# Side-chain swaps in a nanobody against a YhcH/YjgK/YiaL protein

A loop arginine marks this site on a YhcH/YjgK/YiaL family protein from Eubacteriales: a tyrosine of the starting nanobody lies against it and hydrogen-bonds to its backbone. All structures and binding effects here are computed predictions, not laboratory measurements.

Target: MLTTSLNLAPKYDYLAEKFQKAYAFLRRDDLAQLETGSHPIDGEDVVANVQRYTTMPKEQARFESHDRFFDIQFMVEGEELFGYVPRDLVSSEPYDAQNDMTFHAEPENPLAASYILLKKGDLAIVPPEDAHKPRCAAGEPKPVVKIVVKVRV

Starting nanobody: QVQLQESGGGLVQAGGSLRLSCAASGTDFDYSSFGWYRQAPGKERELVAGISYDFDTKYADSVKGRFTISRDNAKNTVYLQMNSLKPEDTAVYYCAVRSPGSGLGSGPKTYWGQGTQVTVSS

Predicted starting complex, target first:
Amino acid sequence: MLTTSLNLAPKYDYLAEKFQKAYAFLRRDDLAQLETGSHPIDGEDVVANVQRYTTMPKEQARFESHDRFFDIQFMVEGEELFGYVPRDLVSSEPYDAQNDMTFHAEPENPLAASYILLKKGDLAIVPPEDAHKPRCAAGEPKPVVKIVVKVRV
Amino acid sequence: QVQLQESGGGLVQAGGSLRLSCAASGTDFDYSSFGWYRQAPGKERELVAGISYDFDTKYADSVKGRFTISRDNAKNTVYLQMNSLKPEDTAVYYCAVRSPGSGLGSGPKTYWGQGTQVTVSS
Repeated sequence: MLTTSLNLAPKYDYLAEKFQKAYAFLRRDDLAQLETGSHPIDGEDVVANVQRYTTMPKEQARFESHDRFFDIQFMVEGEELFGYVPRDLVSSEPYDAQNDMTFHAEPENPLAASYILLKKGDLAIVPPEDAHKPRCAAGEPKPVVKIVVKVRV
Repeated sequence: QVQLQESGGGLVQAGGSLRLSCAASGTDFDYSSFGWYRQAPGKERELVAGISYDFDTKYADSVKGRFTISRDNAKNTVYLQMNSLKPEDTAVYYCAVRSPGSGLGSGPKTYWGQGTQVTVSS
């Protein structure tokens, strides 16, 4: 997993043209006004999902992973704790091919997972090999506006 | 036990609007994906709109620009706002949920509501 701010993300851009399209989208001035839901950037290969939810206690949130896409998890408004653990360190529920999603158990050793605070302007890049746990409250549960850009592997 | 209760159907004139609601219980709503389907007499059930647990949305071509799916996780409710209704939108509308499995080894399961009738008069 990589975490950084949007302004610094291009310094770590050693990936294909698809990530450049994702970063260009995330530089728009109107992100907070975008409707919730899917916004195609490059067909089905690069798609932004605009999300609006209230964070929850981290004990209620779930680890998840995706087989077919990288996630670029970008905080537009609000903040959340963002959990990470290598996927091979946690047990997997059956793969949901319709949603390209696998839920994972909590690691038996709590110290195997890392949590980072994502604030407005911060992002995390999550490859298929990492399980991630978004939605965690960084204190009291609060509303967030987040964009997840899915980039096809 | 997963339960889905649709509401908001009825009779409306062409060009009008309706808002369908689907209240869900017995599932982990925040991690469930939802869809609205419809079935007209003599036709197969078709997906109208879907919204995933991570807010990915999909629409049938026949409703794009007119219908909007949304979810309110705090109220455990999914909505279908239907604008600019046409007689061909007449159907029974069903809410469906794709629930994550409970615990390891369980897969996602799909559950259906009983449906709500929408009738659009010309």

Numbering is sequential along each chain, not an antibody scheme. Every swap is in the binder, and each mutant is compared with the parent, the best design so far.

## F55Q+G101Y+G105F

Phe55 in CDR2 rests against target Thr36 and Gln51. In CDR3, Gly101 grazes target Arg62 and Glu93, and Gly105 grazes Pro94. The predicted effect is strongly unfavorable for binding, so the parent stays.

The mutant cannot be placed reliably. Losing the aromatic ring or crowding the glycine positions could each be responsible.

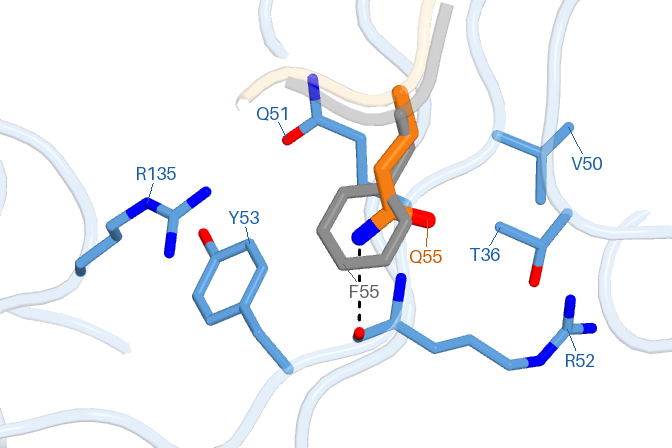
F55Q near target Thr36 and Gln51, with the old side chain gray, the new one orange and target residues blue. Only one of the repeated predictions is pictured each time, with dashes for its possible hydrogen bonds; the text counts only contacts that most of the models share.

## D28N+D54R+P100S

Asp28 in CDR1 skims target Arg62, the Asp54 backbone bonds to target Gln51, and Pro100 leans on target Phe103. According to the structural model, these swaps leave binding about the same, and none is kept.

Arg54 reaches target His66 and Met101 and forms a salt bridge with Asp71, but sits near the like-charged Lys150. Ser100 bonds to target Arg62, while binder Ser33 loses its bond to target Asn99. Gains and costs may cancel.

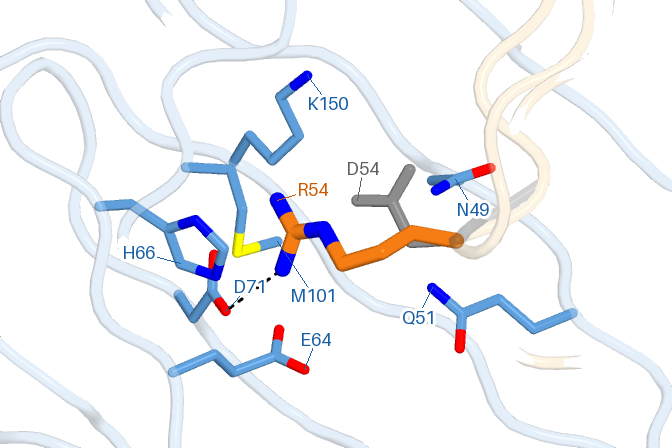
D54R among target His66, Asp71, Met101 and Lys150.

## D54R+T57D

Both positions lie in CDR2, where Asp54 bonds to target Gln51 and Thr57 to target Ser38. As modeled, the pair appears to leave binding essentially unaffected, and the parent stands.

Arg54 again finds target His66 and Asp71. Asp57 adds a bond to target Ser38 as binder Asp56 loses one, suggesting that polar contacts are traded with little net benefit.

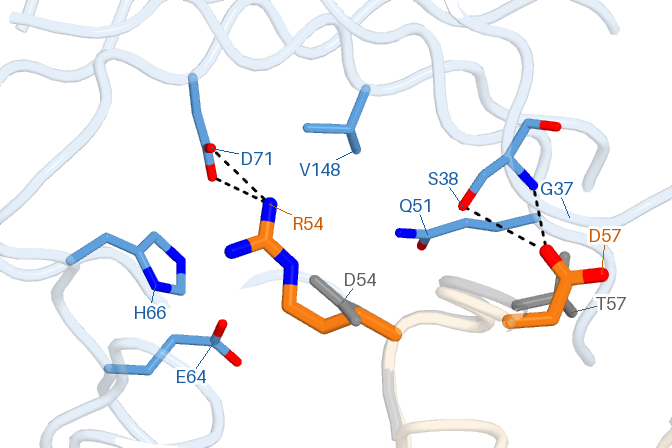
D54R+T57D with target Ser38, Gln51, His66 and Asp71.

## D30E+L104Y+S106I

Asp30 contacts target Met56, Leu104 lies against target Ser91 and Glu93, and Ser106 brushes target Glu93 and Pro94. In silico, affinity declines relative to the parent, and the swaps are dropped.

Glu30 retains its contact, but neither Tyr104 nor Ile106 settles on the target. Larger groups may fit poorly along this polar loop.

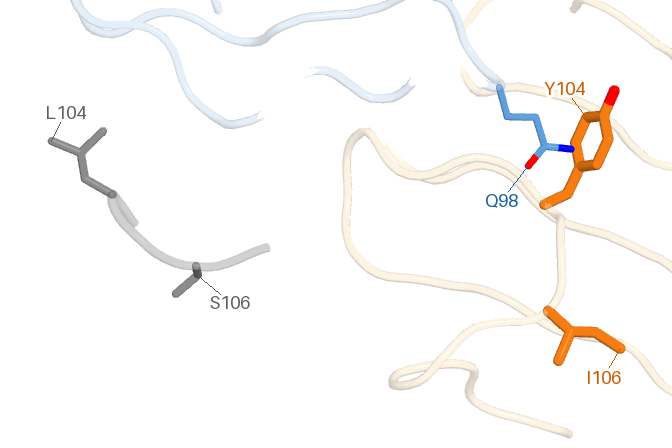
L104Y+S106I near target Gln98, with the old binder laid onto the new pose.

## Y53R+D54T+S106K

Binder Tyr53 nestles against target Glu64 and Met101, bonding to Glu64 and, through its backbone, to Arg135. Asp54 bonds to target Gln51, and Ser106 is peripheral. With these swaps, the binder is predicted to grip far worse, so the parent remains.

No dependable pose emerges. Loss of the tyrosine is a plausible cause, since arginine matches the glutamate's charge but cannot reproduce the ring's shape.

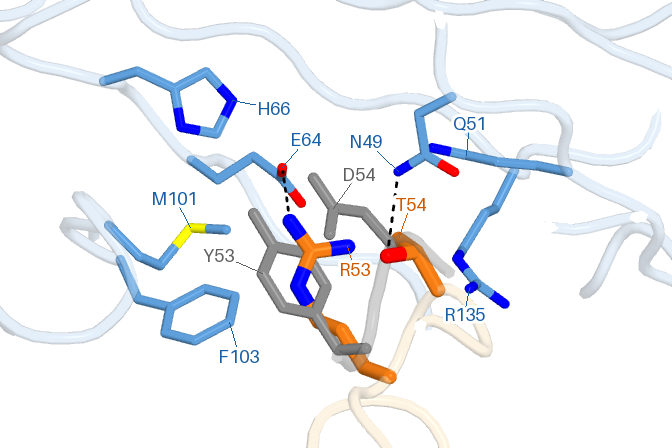
Y53R+D54T beside target Gln51, Glu64, Met101 and Arg135.

## D56N+S102R

Asp56 bonds to target Ser38 and touches Asn49, while Ser102 in CDR3 has no stable partner. Following these swaps, the target is expected to be bound better, and this mutant becomes the parent.

Asn56 keeps the Ser38 bond without a charge. Arg102 lies against target Arg62 despite their like charges, and the binder's Gly103 backbone gains a bond to target Glu93. Better CDR3 anchoring may contribute, though neither swap is tested alone.

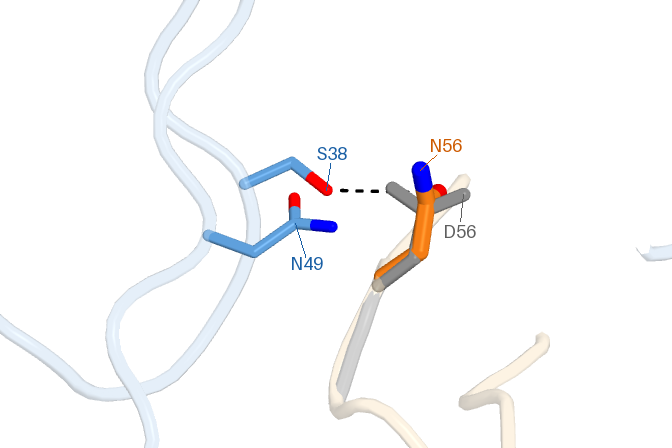
D56N beside target Ser38 and Asn49.

## D28Q+R98Y+R102T

Binder Arg98 forms a salt bridge with target Asp96 and bonds to target Gln98. Arg102 contacts target Arg62, which Asp28 only skims. The computed effect is unfavorable for binding, and the parent is retained.

Tyr98 bonds to Asp96 but cannot pair charges with it. Thr102 disengages and the Gly103 bond disappears. These losses probably outweigh a new bond from Gln28 to the target's Gln60 backbone.

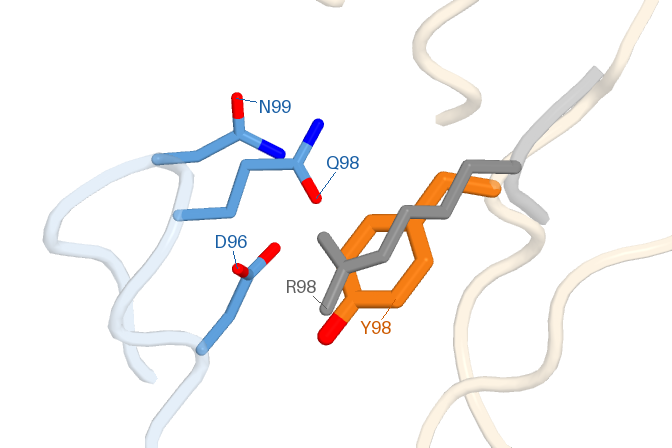
R98Y facing target Asp96, Gln98 and Asn99.

## P100R+L104G+G105I

Pro100 rests on target Phe103, while Leu104 and Gly105 only graze the target loop from Ser92 to Pro94. According to the structural model, these swaps increase binding, and all three carry forward.

Arg100 forms a salt bridge with target Glu93 and bonds to the Pro94 backbone, while Arg102 gains a bond to the target's Gln60 backbone. Gly104 and Ile105 make little contact but may help by reshaping CDR3.

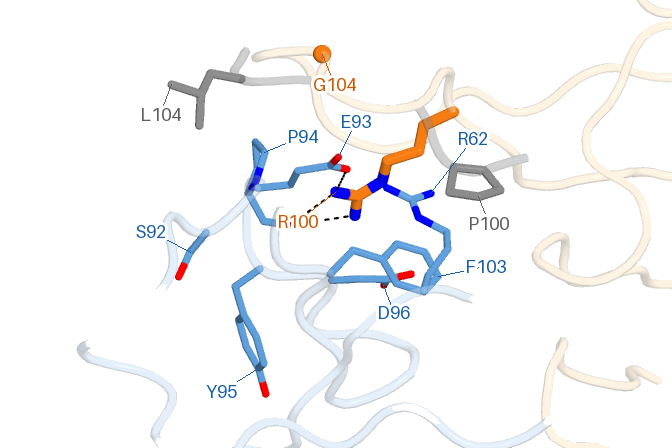
P100R+L104G with target Arg62, Glu93, Pro94 and Phe103.

## N56D+R100P+G104K

Asn56 bonds to target Ser38. Arg100 holds target Glu93 and Pro94, with Gly104 close by. In the model, this combination appears to impair binding, so it is set aside.

Asp56 keeps the Ser38 bond, Pro100 returns to target Phe103, and Lys104 finds no salt bridge. Proline gives up the arginine's contacts and restricts the backbone, which may explain part of the decline.

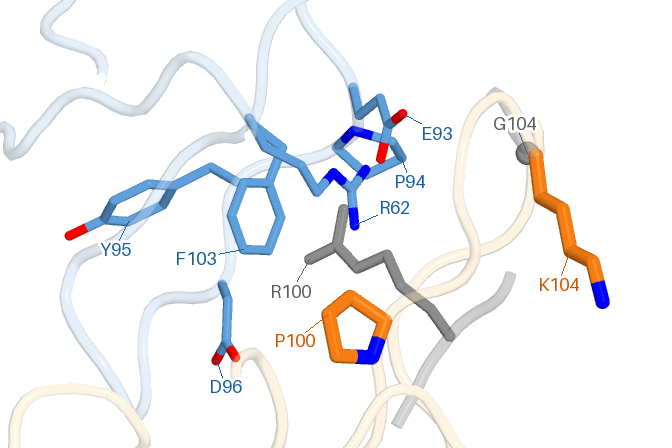
R100P+G104K near target Glu93, Pro94 and Phe103.

## Y31E+F55E+R102E

Tyr31 in CDR1 sits among target Met56, Ala61, Arg62, Phe103 and Arg135. Phe55 covers target Thr36, Gln51 and Tyr53, and Arg102 engages target Gln60 and Arg62. In silico, affinity falls far below that of the parent, which stays.

The pose is too uncertain to read. Glutamates might seem suited to the target's arginines, but their charge probably cannot replace the packing of aromatic rings.

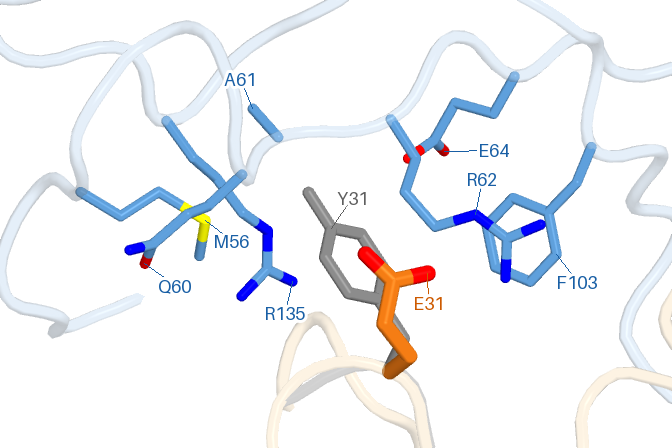
Y31E laid onto the earlier design's pose, among target Met56, Arg62, Phe103 and Arg135.

## Y53L+R98K+R102K

Binder Tyr53 bonds to target Glu64, Arg98 to target Asp96 and Gln98, and Arg102 to target Gln60. With these swaps, the modeled grip is weaker, and the parent is unchanged.

Leu53 touches target Met101 and Phe103 but lacks a hydroxyl for Glu64. Lys98 preserves the salt bridge, whereas Lys102 lets go, and bonds from binder Ser33, Arg100 and Gly103 vanish. Conserving only hydrophobicity or charge seems insufficient.

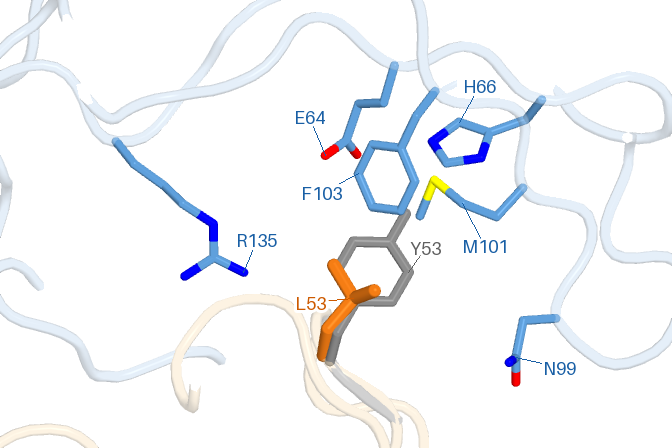
Y53L beside target Glu64, Met101 and Phe103.

## F55W+N56G+R100I

Phe55 lies across target Thr36, Gln51 and Tyr53, Asn56 bonds to target Ser38, and Arg100 pairs with target Glu93. Following these swaps, the target is predicted to be bound better, making this the new parent.

Trp55 keeps the ring's contacts and extends to target Arg135. Gly56 gives up the Ser38 bond, and Ile100 trades the salt bridge for a backbone bond to target Arg62. The broader ring may contribute, and neither lost contact appears essential.

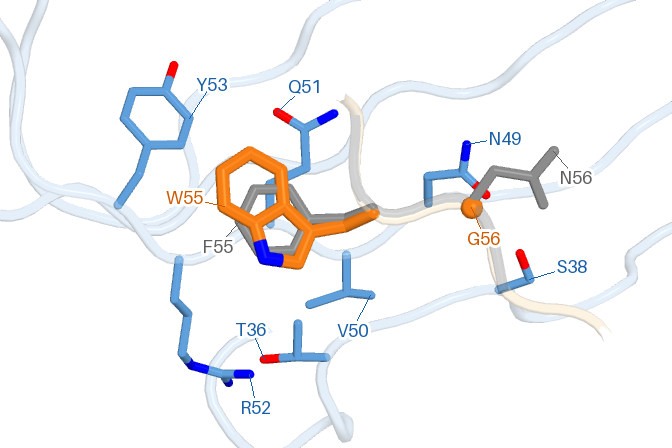
F55W+N56G with target Thr36, Ser38, Gln51 and Tyr53.

## Y31E+S106I

Tyr31 fills its niche and bonds to the target's Arg62 backbone, while Ser106 merely brushes target Pro94. The predicted effect is strongly unfavorable, and both swaps are discarded.

Again, a mutant carrying Glu31 has no reliable placement. Putting a short, charged group in the ring's space is the likelier cause, although Ile106 also appears in an earlier weakened mutant.

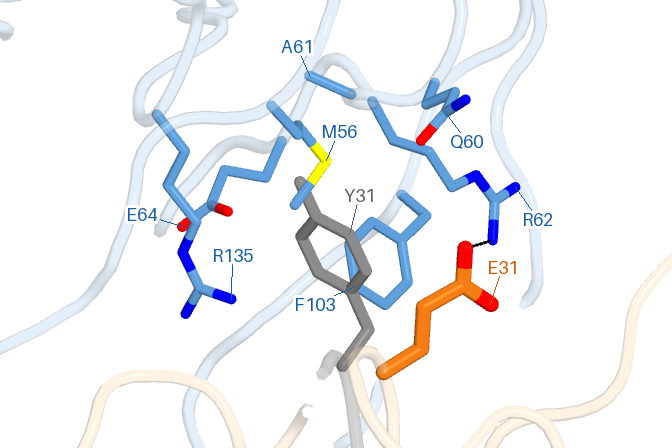
Y31E among target Met56, Ala61, Arg62, Phe103 and Arg135.

## D54R+G56V+I100L

Asp54 and Ile100 make backbone bonds to target Gln51 and Arg62, respectively, and Gly56 skims target Ser38 and Asn49. According to the structural model, binding decreases sharply, so the parent holds.

Arg54 now pairs with target Glu64, Val56 adds no contact, and Leu100 shifts to target Phe103. Binder Asp28 loses a salt bridge to target Arg62, Tyr31 leaves target Arg135, and Pro108 leaves target Asp96. Since earlier mutants tolerate D54R, the other swaps or the changed surroundings may be unsettling the interface.

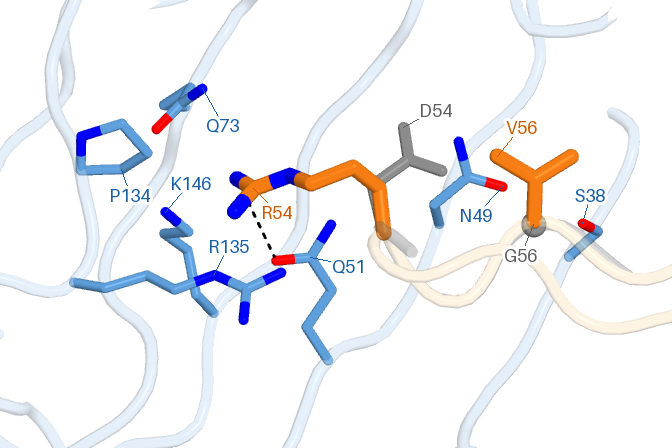
D54R+G56V near target Ser38, Asn49 and Gln51.

## D54G+I100T+G104N

Asp54 and Ile100 hold those same backbone bonds, and Gly104 grazes target Glu93 and Pro94. As modeled, the swaps appear to leave binding about level, and they are not adopted.

Gly54 keeps the Gln51 bond, which needs no side chain. Thr100 meets target Phe103 and Trp55 gains target Arg52, perhaps offsetting lost contacts with target Arg62, Gln98 and Arg135.

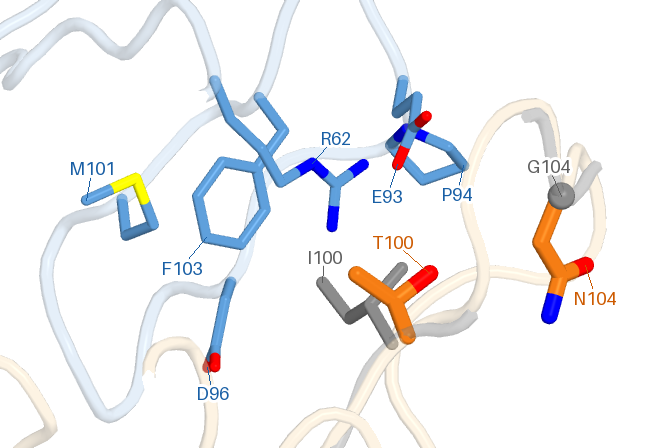
I100T+G104N with target Arg62, Glu93, Pro94 and Phe103.

## F55W+D56G+P100I+S102R+L104G+G105I

The best design carries these six swaps and is predicted to bind far better than the start, with a confidently modeled interface.

Final nanobody: QVQLQESGGGLVQAGGSLRLSCAASGTDFDYSSFGWYRQAPGKERELVAGISYDWGTKYADSVKGRFTISRDNAKNTVYLQMNSLKPEDTAVYYCAVRSIGRGGISGPKTYWGQGTQVTVSS

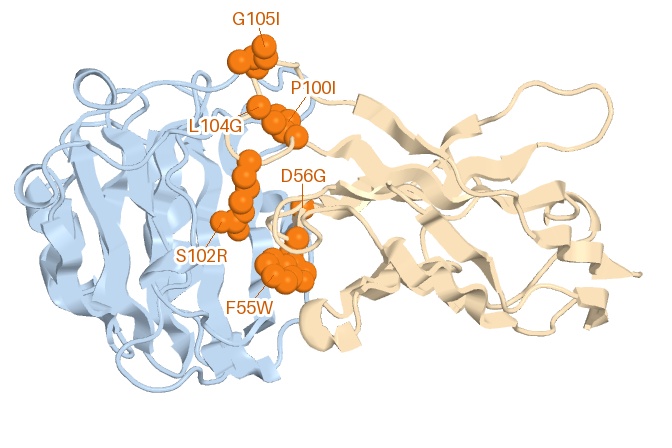
The final complex, with the target pale blue, the binder pale orange and side chains that differ from the start as orange spheres.

## What the target wants

The predictions favor three binder aromatics: Tyr31 among target Met56, Arg62 and Phe103, Tyr53 bonding to target Glu64, and a broad ring such as Trp55 over target Thr36 and Gln51. In CDR3, they favor Arg98 opposite target Asp96 and Arg102 beside target Gln60 and Arg62.

Binder positions 54, 57, 100 and 103 supply backbone bonds, and the first three accept some variety in side chain. Glycine suffices at 56 and 104. Because the swaps come in groups, these individual preferences remain inferences.

The predictions disfavor replacing the aromatics with polar or charged groups, trading away Arg98 and Arg102 together, or adding several bulky groups at the CDR3 edge. An extra salt bridge does not by itself signal better predicted binding.